Side-chain substitutions in a minibinder against a Rhodobacterales thioredoxin domain

The target was a thioredoxin domain-containing protein from Rhodobacterales, possibly one domain of a longer chain. Its binding site combined loops bearing a tryptophan and other nonpolar residues with several nearby arginines.

Target sequence: MLRSALLYTALVFGANTAFAAGPDWQAARDGGLDKLVVAEDPAPVAAAEFTDRDGGTHTLADWQGKVVLLNFWATWCAPCREEMPALDRLQAELGGDDFEVVTIATGRNAVERIDDFYAEVGVENLPVLLDPRQQVAREMGVVGLPVTVLIDREGREVARYLGDAEWDSDAAKTLVTQLTAP

Starting sequence of the 64-residue binder: DEKMREEFEAYVEFVQDQLDYFKEQGVEKKTFRKQARRFKKELKEIWGKYFEVDVDDDGNVTTN

In silico complex, binder last:
Amino acid sequence: MLRSALLYTALVFGANTAFAAGPDWQAARDGGLDKLVVAEDPAPVAAAEFTDRDGGTHTLADWQGKVVLLNFWATWCAPCREEMPALDRLQAELGGDDFEVVTIATGRNAVERIDDFYAEVGVENLPVLLDPRQQVAREMGVVGLPVTVLIDREGREVARYLGDAEWDSDAAKTLVTQLTAP
Amino acid sequence: DEKMREEFEAYVEFVQDQLDYFKEQGVEKKTFRKQARRFKKELKEIWGKYFEVDVDDDGNVTTN
């Protein structure tokens, strides 16, 4: 009879609304991340290889299972340099098993120049990773610098930000906390 | 100085690589020219006081 169908219908409606939670993108924009571009259909990030300071190869799959704030920058990029201390503080505060700030020096960047800059501004928590031929940047459609890409635990781009931002702001930390929520 | 020239050359190389990529992807000519002119404006604003630099509508960066 129809009694089971009525219960199913009511539960389905309630369950669907209860499961629709996600980041409050508009609150993030209102809180200072005004240039956020949210992906309507999150897609897998680049599979291209990049290197660490010792020449070891990596892909973004190395971070699968974590929310990643991926930052494309360069030592010769002034707005990139301006936001780097905030990225370091964000990593220091929220980095761990669930979240990581990943900075990739894009284009020609000497490791010595990256090390000198990190020492100059007191960056302690960010990696030295290199994409000198822009293979990762090209695959992800990065035009100009800096670009920051938010990546979910499944390795899909959920949003990006063009230009520099206050990545240790309350809005940025709240957004990261929402992205890492179970 | 040598550091400034090194940074300028790296940025020029970056821009050239990006424009070459757009050509490889077959980007529509109007869109390509818009991007080339954006990079020209950036290069001249940041570096034009110190170095001769230009970007033509075909995406060739020149530094002399």
């Amino acid at each position: 009879m129809l009694r089971s169908a009525l219960l199913y219908t009511a539960l389905v409606f309630g369950a669907n609304t209860a499961f629709a939670a996600g980041p409050d993108w508009q609150a993030a924009r209102d809180g200072g991340l005004d240039k956020l571009v949210v992906a309507e259909d999150p897609a897998p990030v680049a599979a291209a290889e990049f290197t660490d300071r010792d020449g070891g190869t990596h892909t973004l799959a190395d971070w699968q299972g974590k929310v990643v704030l991926l930052n494309f920058w360069a030592t010769w990029c002034a707005p990139c340099r301006e936001e780097m201390p905030a990225l370091d503080r964000l990593q220091a505060e929220l980095g761990g098993d669930d979240f990581e700030v990943v900075t990739i020096a894009t284009g020609r960047n000497a490791v010595e120049r990256i090390d000198d800059f990190y020492a100059e501004v007191g960056v302690e928590n960010l990696p030295v990773l290199l994409d000198p031929r822009q293979q990762v940047a090209r695959e992800m459609g990065v035009v100009g610098l800096p670009v920051t890409v938010l990546i979910d635990r499944e390795g899909r781009e959920v949003a990006r930000y063009l230009g520099d931002a206050e990545w240790d702001s309350d809005a940025a930390k709240t957004l990261v906390t929402q992205l890492t929520a179970p | 100085d040598e550091k400034m020239r090194e940074e300028f050359e790296a940025y020029v190389e970056f821009v050239q690589d990006q424009l070459d990529y757009f050509k490889e992807q077959g980007v529509e000519k109007k869109t390509f020219r818009k991007q080339a002119r954006r990079f020209k404006k950036e290069l001249k604003e940041i570096w034009g006081k110190y170095f001769e630099v230009d970007v033509d509508d075909d995406g060739n960066v020149t530094t002399n």

The binder's first helix lay across target W76, Q134 and the V142 to L145 loop, and also reached target R108, R113 and R138. Each candidate carried one substitution and was compared with the incumbent, the best design up to that point. All structures and binding effects were computed and would need confirmation by experiment.

The first candidate, E13G, removed a first-helix glutamate that formed a salt bridge with target R108. Predicted binding was impaired. The binder could no longer be placed on the target with confidence, plausibly because glycine both gave up the charge pair and loosened the helix.

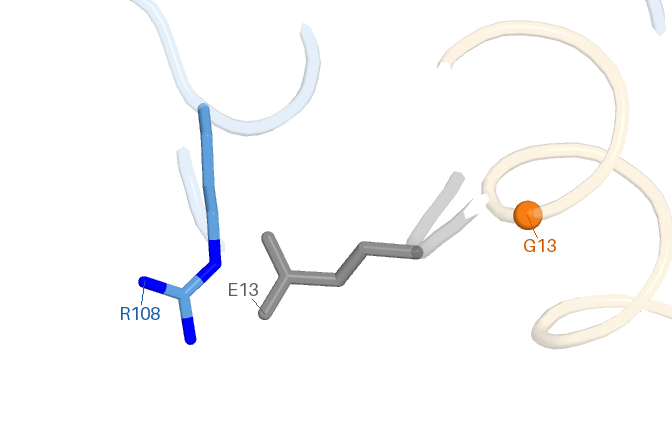
E13G beside target R108, with the old side chain in gray, the new residue in orange and the target in blue. In every panel, a dashed line is a polar contact in that particular model; a bond that most other predictions lack is treated as absent in the text.

E24A replaced a first-helix glutamate that had no consistent contact with the target. It was expected to leave binding as it was. Alanine made no lasting contact either, suggesting that the position contributed little to the interface.

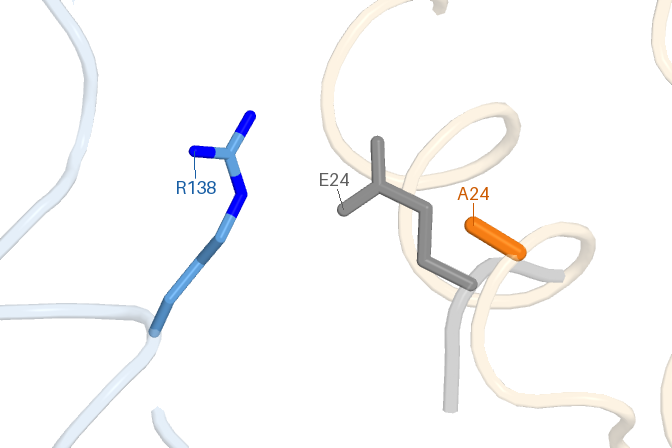
E24A, shown with target R138.

Y11H changed a first-helix tyrosine that rested against target W76. With this substitution, the binder was predicted to bind far better, and the candidate became the incumbent. Histidine lay against the same tryptophan, so the contacts alone did not explain the gain; its smaller, polar ring may have fitted there more easily.

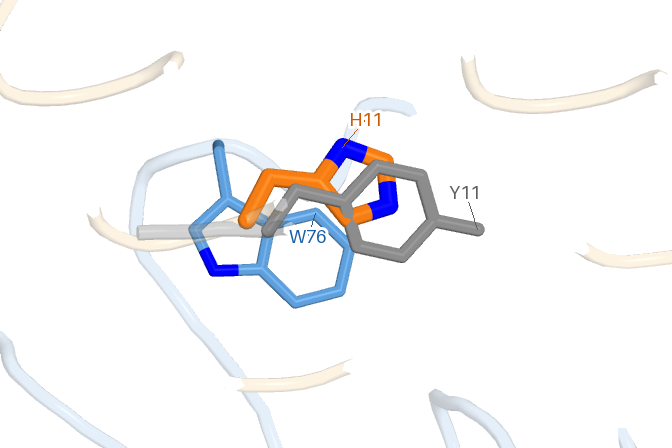
Y11H, shown with target W76.

On the Y11H background, E6Q neutralized a glutamate that paired with target R113. The computed binding was unchanged relative to the incumbent. Q6 made no persistent contact, but binder E7 gained a hydrogen bond to target T75, which may have offset the lost salt bridge. Like every candidate that merely tied, it was not carried forward.

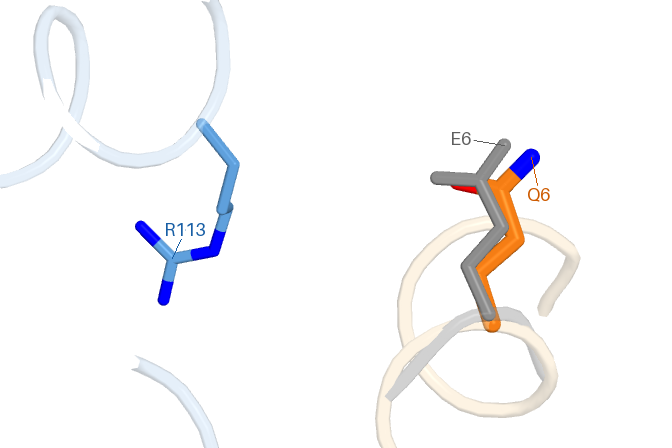
E6Q, shown with target R113.

F14Y added a hydroxyl to a phenylalanine that sat among target W76, T106, Q134, G144 and L145 and made a backbone hydrogen bond to Q134. The variant was predicted to bind worse. Tyrosine kept the packing with W76, Q134 and L145 and hydrogen-bonded to the G144 backbone, while the T106 contact, the bond to Q134 and binder Q18's bond to G144 disappeared. This closely fitted patch probably could not take a hydroxyl without rearranging.

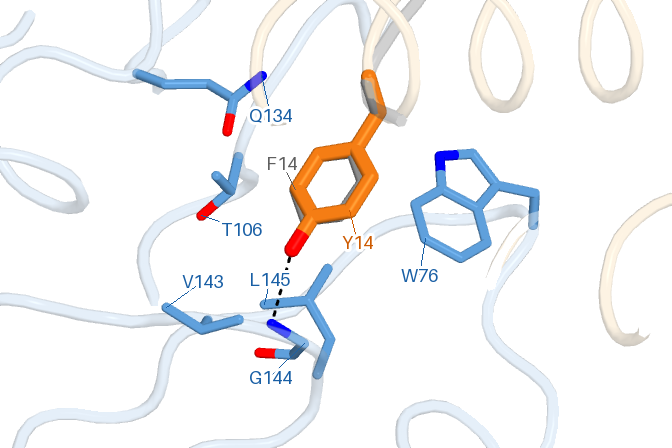
F14Y among target W76, T106, Q134, V143, G144 and L145.

E6Y exchanged the glutamate paired with target R113 for an aromatic residue. Modelled binding was preserved. Tyrosine lay against target R108, A110 and R113 and hydrogen-bonded to the A110 backbone, a broader footprint that was apparently worth about as much as the salt bridge.

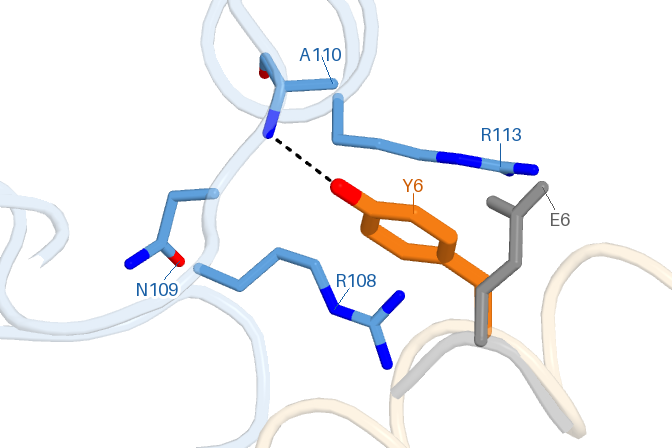
E6Y, shown with target R108, N109, A110 and R113.

H11F put phenylalanine in place of the histidine against target W76. It was expected to weaken binding greatly. No reliable bound arrangement emerged, leaving no contacts to interpret, but an aromatic ring alone seemed insufficient at this position.

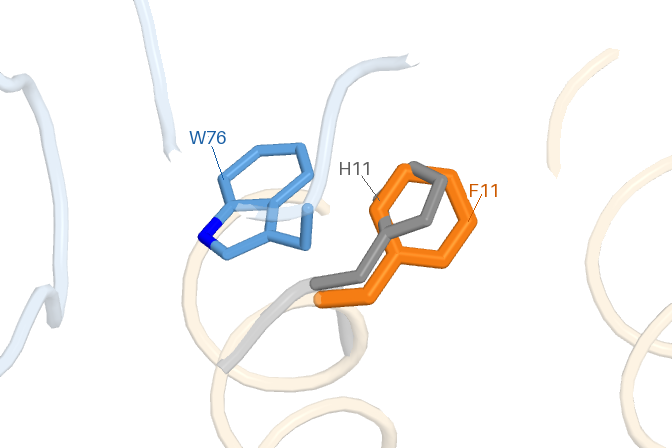
H11F, shown with target W76.

H11W replaced the same histidine, next to target W76, with the largest aromatic side chain. With this change, the binder was predicted to bind far worse. Its placement was again uncertain. Since tryptophan, like histidine, offers a ring NH, excess bulk was a likely cause.

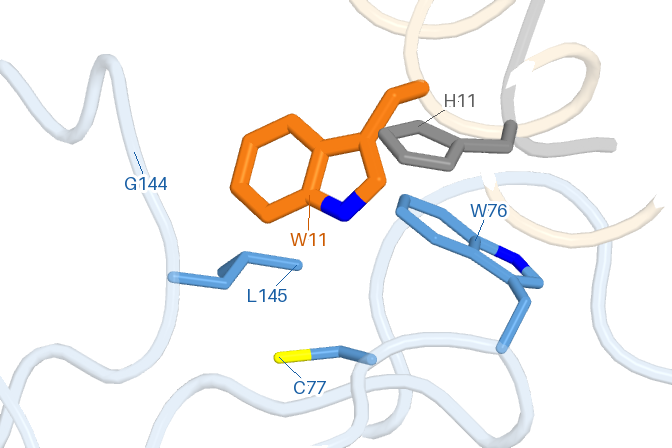
H11W, shown with target W76, C77, G144 and L145.

E13W substituted tryptophan for the glutamate bridging to target R108. The computed binding was weakened relative to the incumbent. Tryptophan leaned on R108 and binder D17 gained a hydrogen bond to target Q134, but binder F14 and Q18 both lost their contacts with target G144. Together with E13G, this suggested that the negative charge mattered and that packing could not replace it.

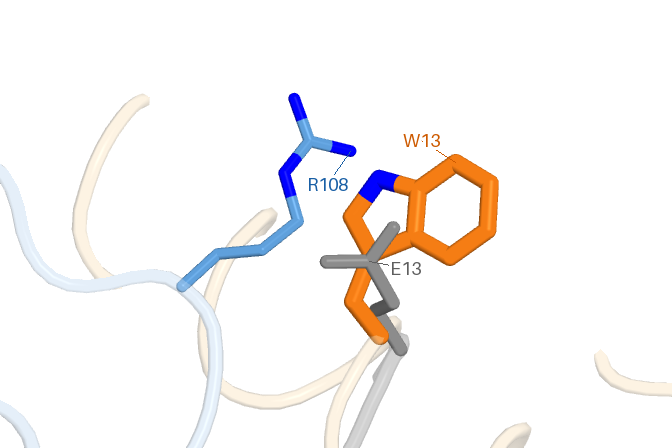
E13W, shown with target R108.

Q18T shortened a first-helix glutamine that hydrogen-bonded to target Q134 and the backbone of V142 and G144. The variant was predicted to bind about equally well. Threonine traded those bonds for packing against target V143, and binder F14 lost its backbone bond to Q134. The polar network may have offered little net benefit, since such groups can also bond to water.

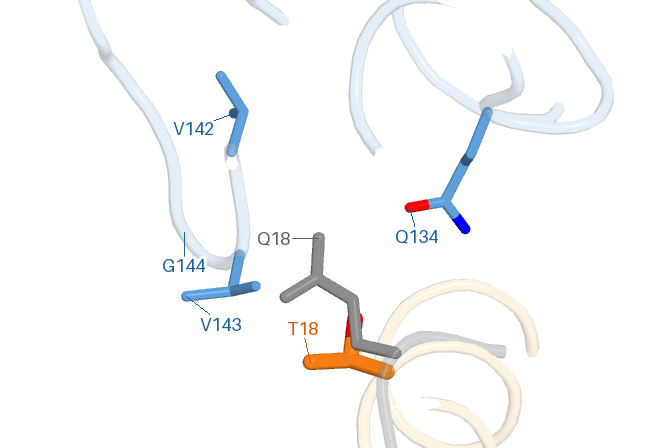
Q18T beside target Q134, V142, V143 and G144.

Q18S cut the same glutamine, with its bonds to target Q134, V142 and G144, down to serine. Predicted binding was preserved. Serine retained only the bond to Q134, and binder F14 lost its packing with G144, supporting the inference that position 18 did not need to reach the loop backbone.

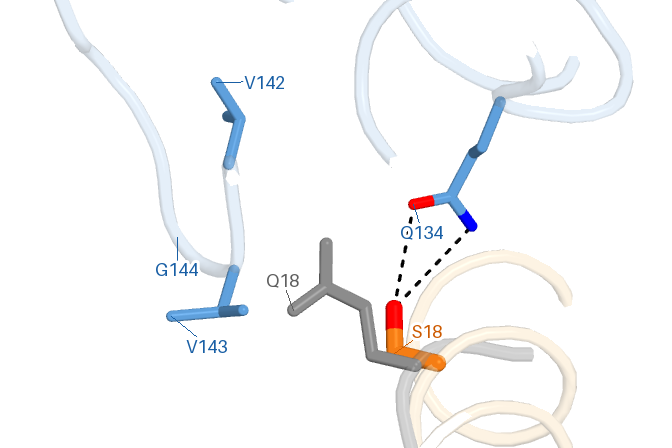
Q18S beside target Q134, V142, V143 and G144.

K3L replaced a lysine near the binder's N terminus that lay against target R113. It was expected to leave binding unchanged. Leucine had no stable target contact and binder E6 lost its salt bridge, while binder E7 settled against target T75 and R113 and hydrogen-bonded to T75. These shifts may have balanced out.

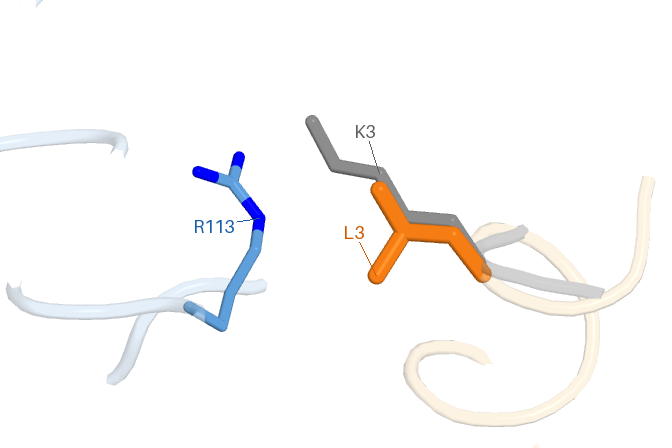
K3L, shown with target R113.

H11Q exchanged the histidine on target W76 for a flexible polar side chain. With glutamine there, the binder was predicted to bind worse. Q11 still touched W76, and the penalty was smaller than with phenylalanine or tryptophan. Across the variants at this position, a ring that was both compact and polar seemed to suit the site best.

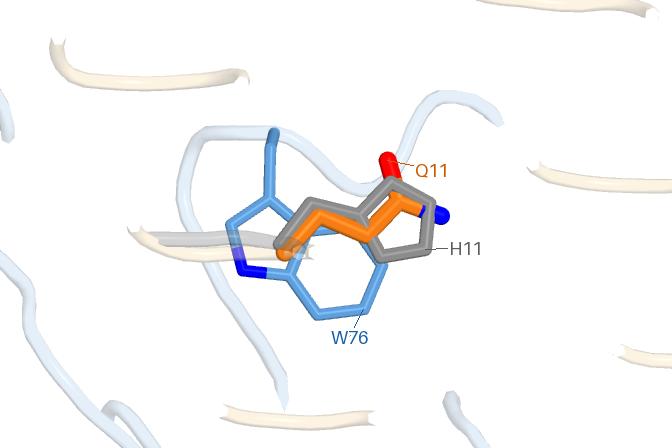
H11Q, shown with target W76.

E9D shortened another first-helix glutamate that formed a salt bridge with target R108. The computed binding matched that of the incumbent. Aspartate only grazed the arginine, so this charge pair appeared more dispensable than the one made by binder E13.

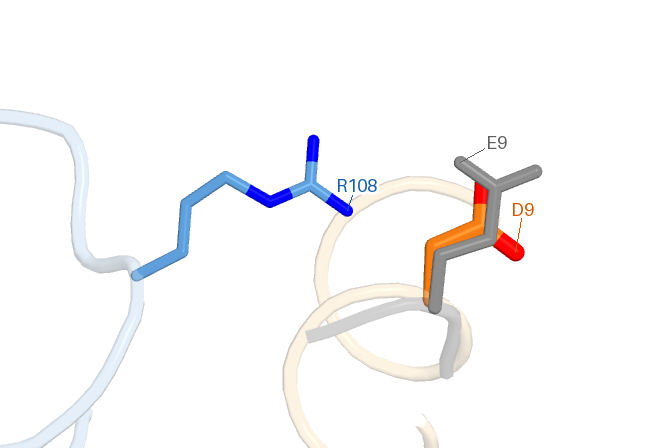
E9D, shown with target R108.

K3E reversed the charge of the lysine lying against target R113. The variant was predicted to bind about equally well. E3 packed and formed a salt bridge with R113 but came near the like-charged target D116, and binder E6 lost its own bridge. Binder E7 left target W76 for T75 and R113. The new charge pair probably just replaced the old one.

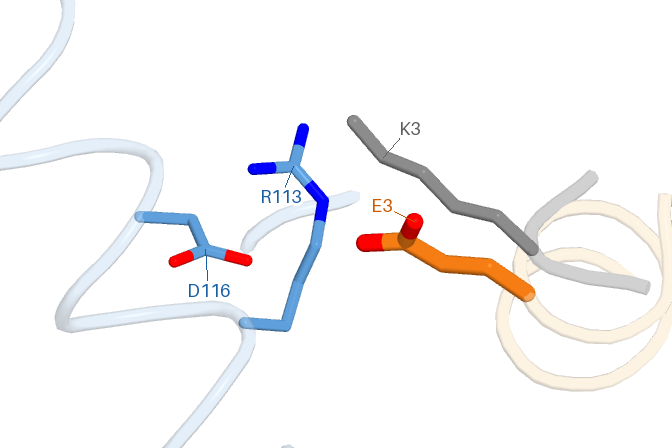
K3E, shown with target R113 and D116.

I46Q changed a second-helix isoleucine that had no regular contact with the target. Predicted binding was improved, making Y11H/I46Q the incumbent. Glutamine hydrogen-bonded to the backbone of target W76, which isoleucine's side chain cannot do, and probably helped anchor the second helix to that loop.

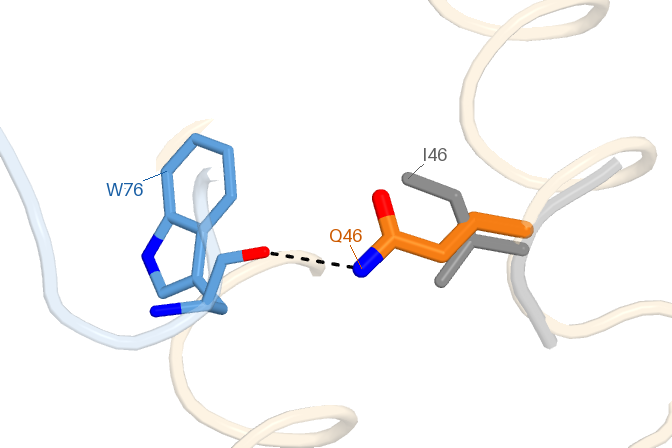
I46Q, shown with target W76.

Q35I replaced a second-helix glutamine that rested on target V143. It was expected to improve binding and was retained. Isoleucine kept the V143 contact, and binder R38 gained a hydrogen bond to that valine's backbone. A branched nonpolar side chain likely matched the valine better and may have helped position R38.

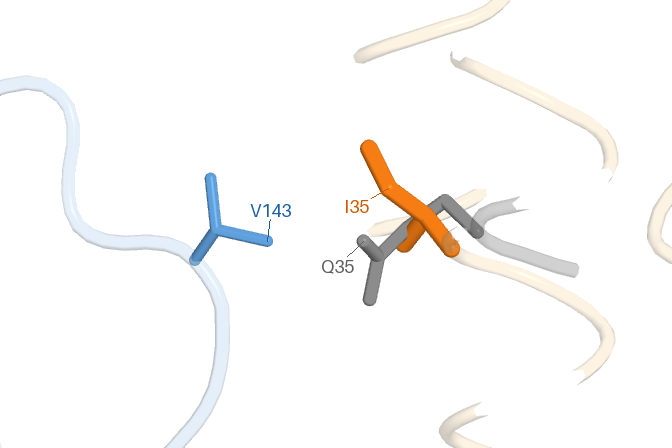
Q35I, shown with target V143.

The best design overall was Y11H/Q35I/I46Q, which had a confidently modelled interface and was predicted to bind far better than the starting design.

Final binder sequence: DEKMREEFEAHVEFVQDQLDYFKEQGVEKKTFRKIARRFKKELKEQWGKYFEVDVDDDGNVTTN

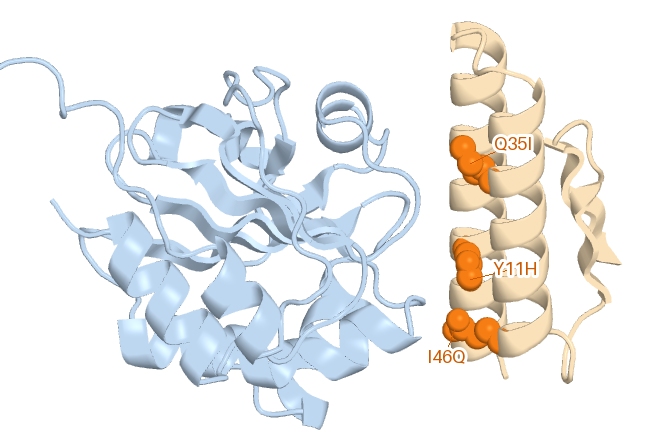
The final complex, with the target in pale blue, the binder in pale orange and the Y11H/Q35I/I46Q side chains as orange spheres.

The predictions favored a binder that engaged target W76 and the V142 to L145 loop with both helices. On the first helix, they favored a compact, polar histidine at position 11 against W76, phenylalanine at 14 between W76 and the loop, and glutamate at 13 opposite target R108. On the second, they favored a nonpolar isoleucine at 35 against target V143 and a hydrogen-bonding glutamine at 46 reaching the W76 backbone. Binder positions 3, 6, 9, 18 and 24 tolerated the substitutions tested, and new contacts there brought no predicted gain. The changes to avoid, by these predictions, were larger aromatics or glutamine at 11, an added hydroxyl at 14, and loss of the acidic side chain at 13.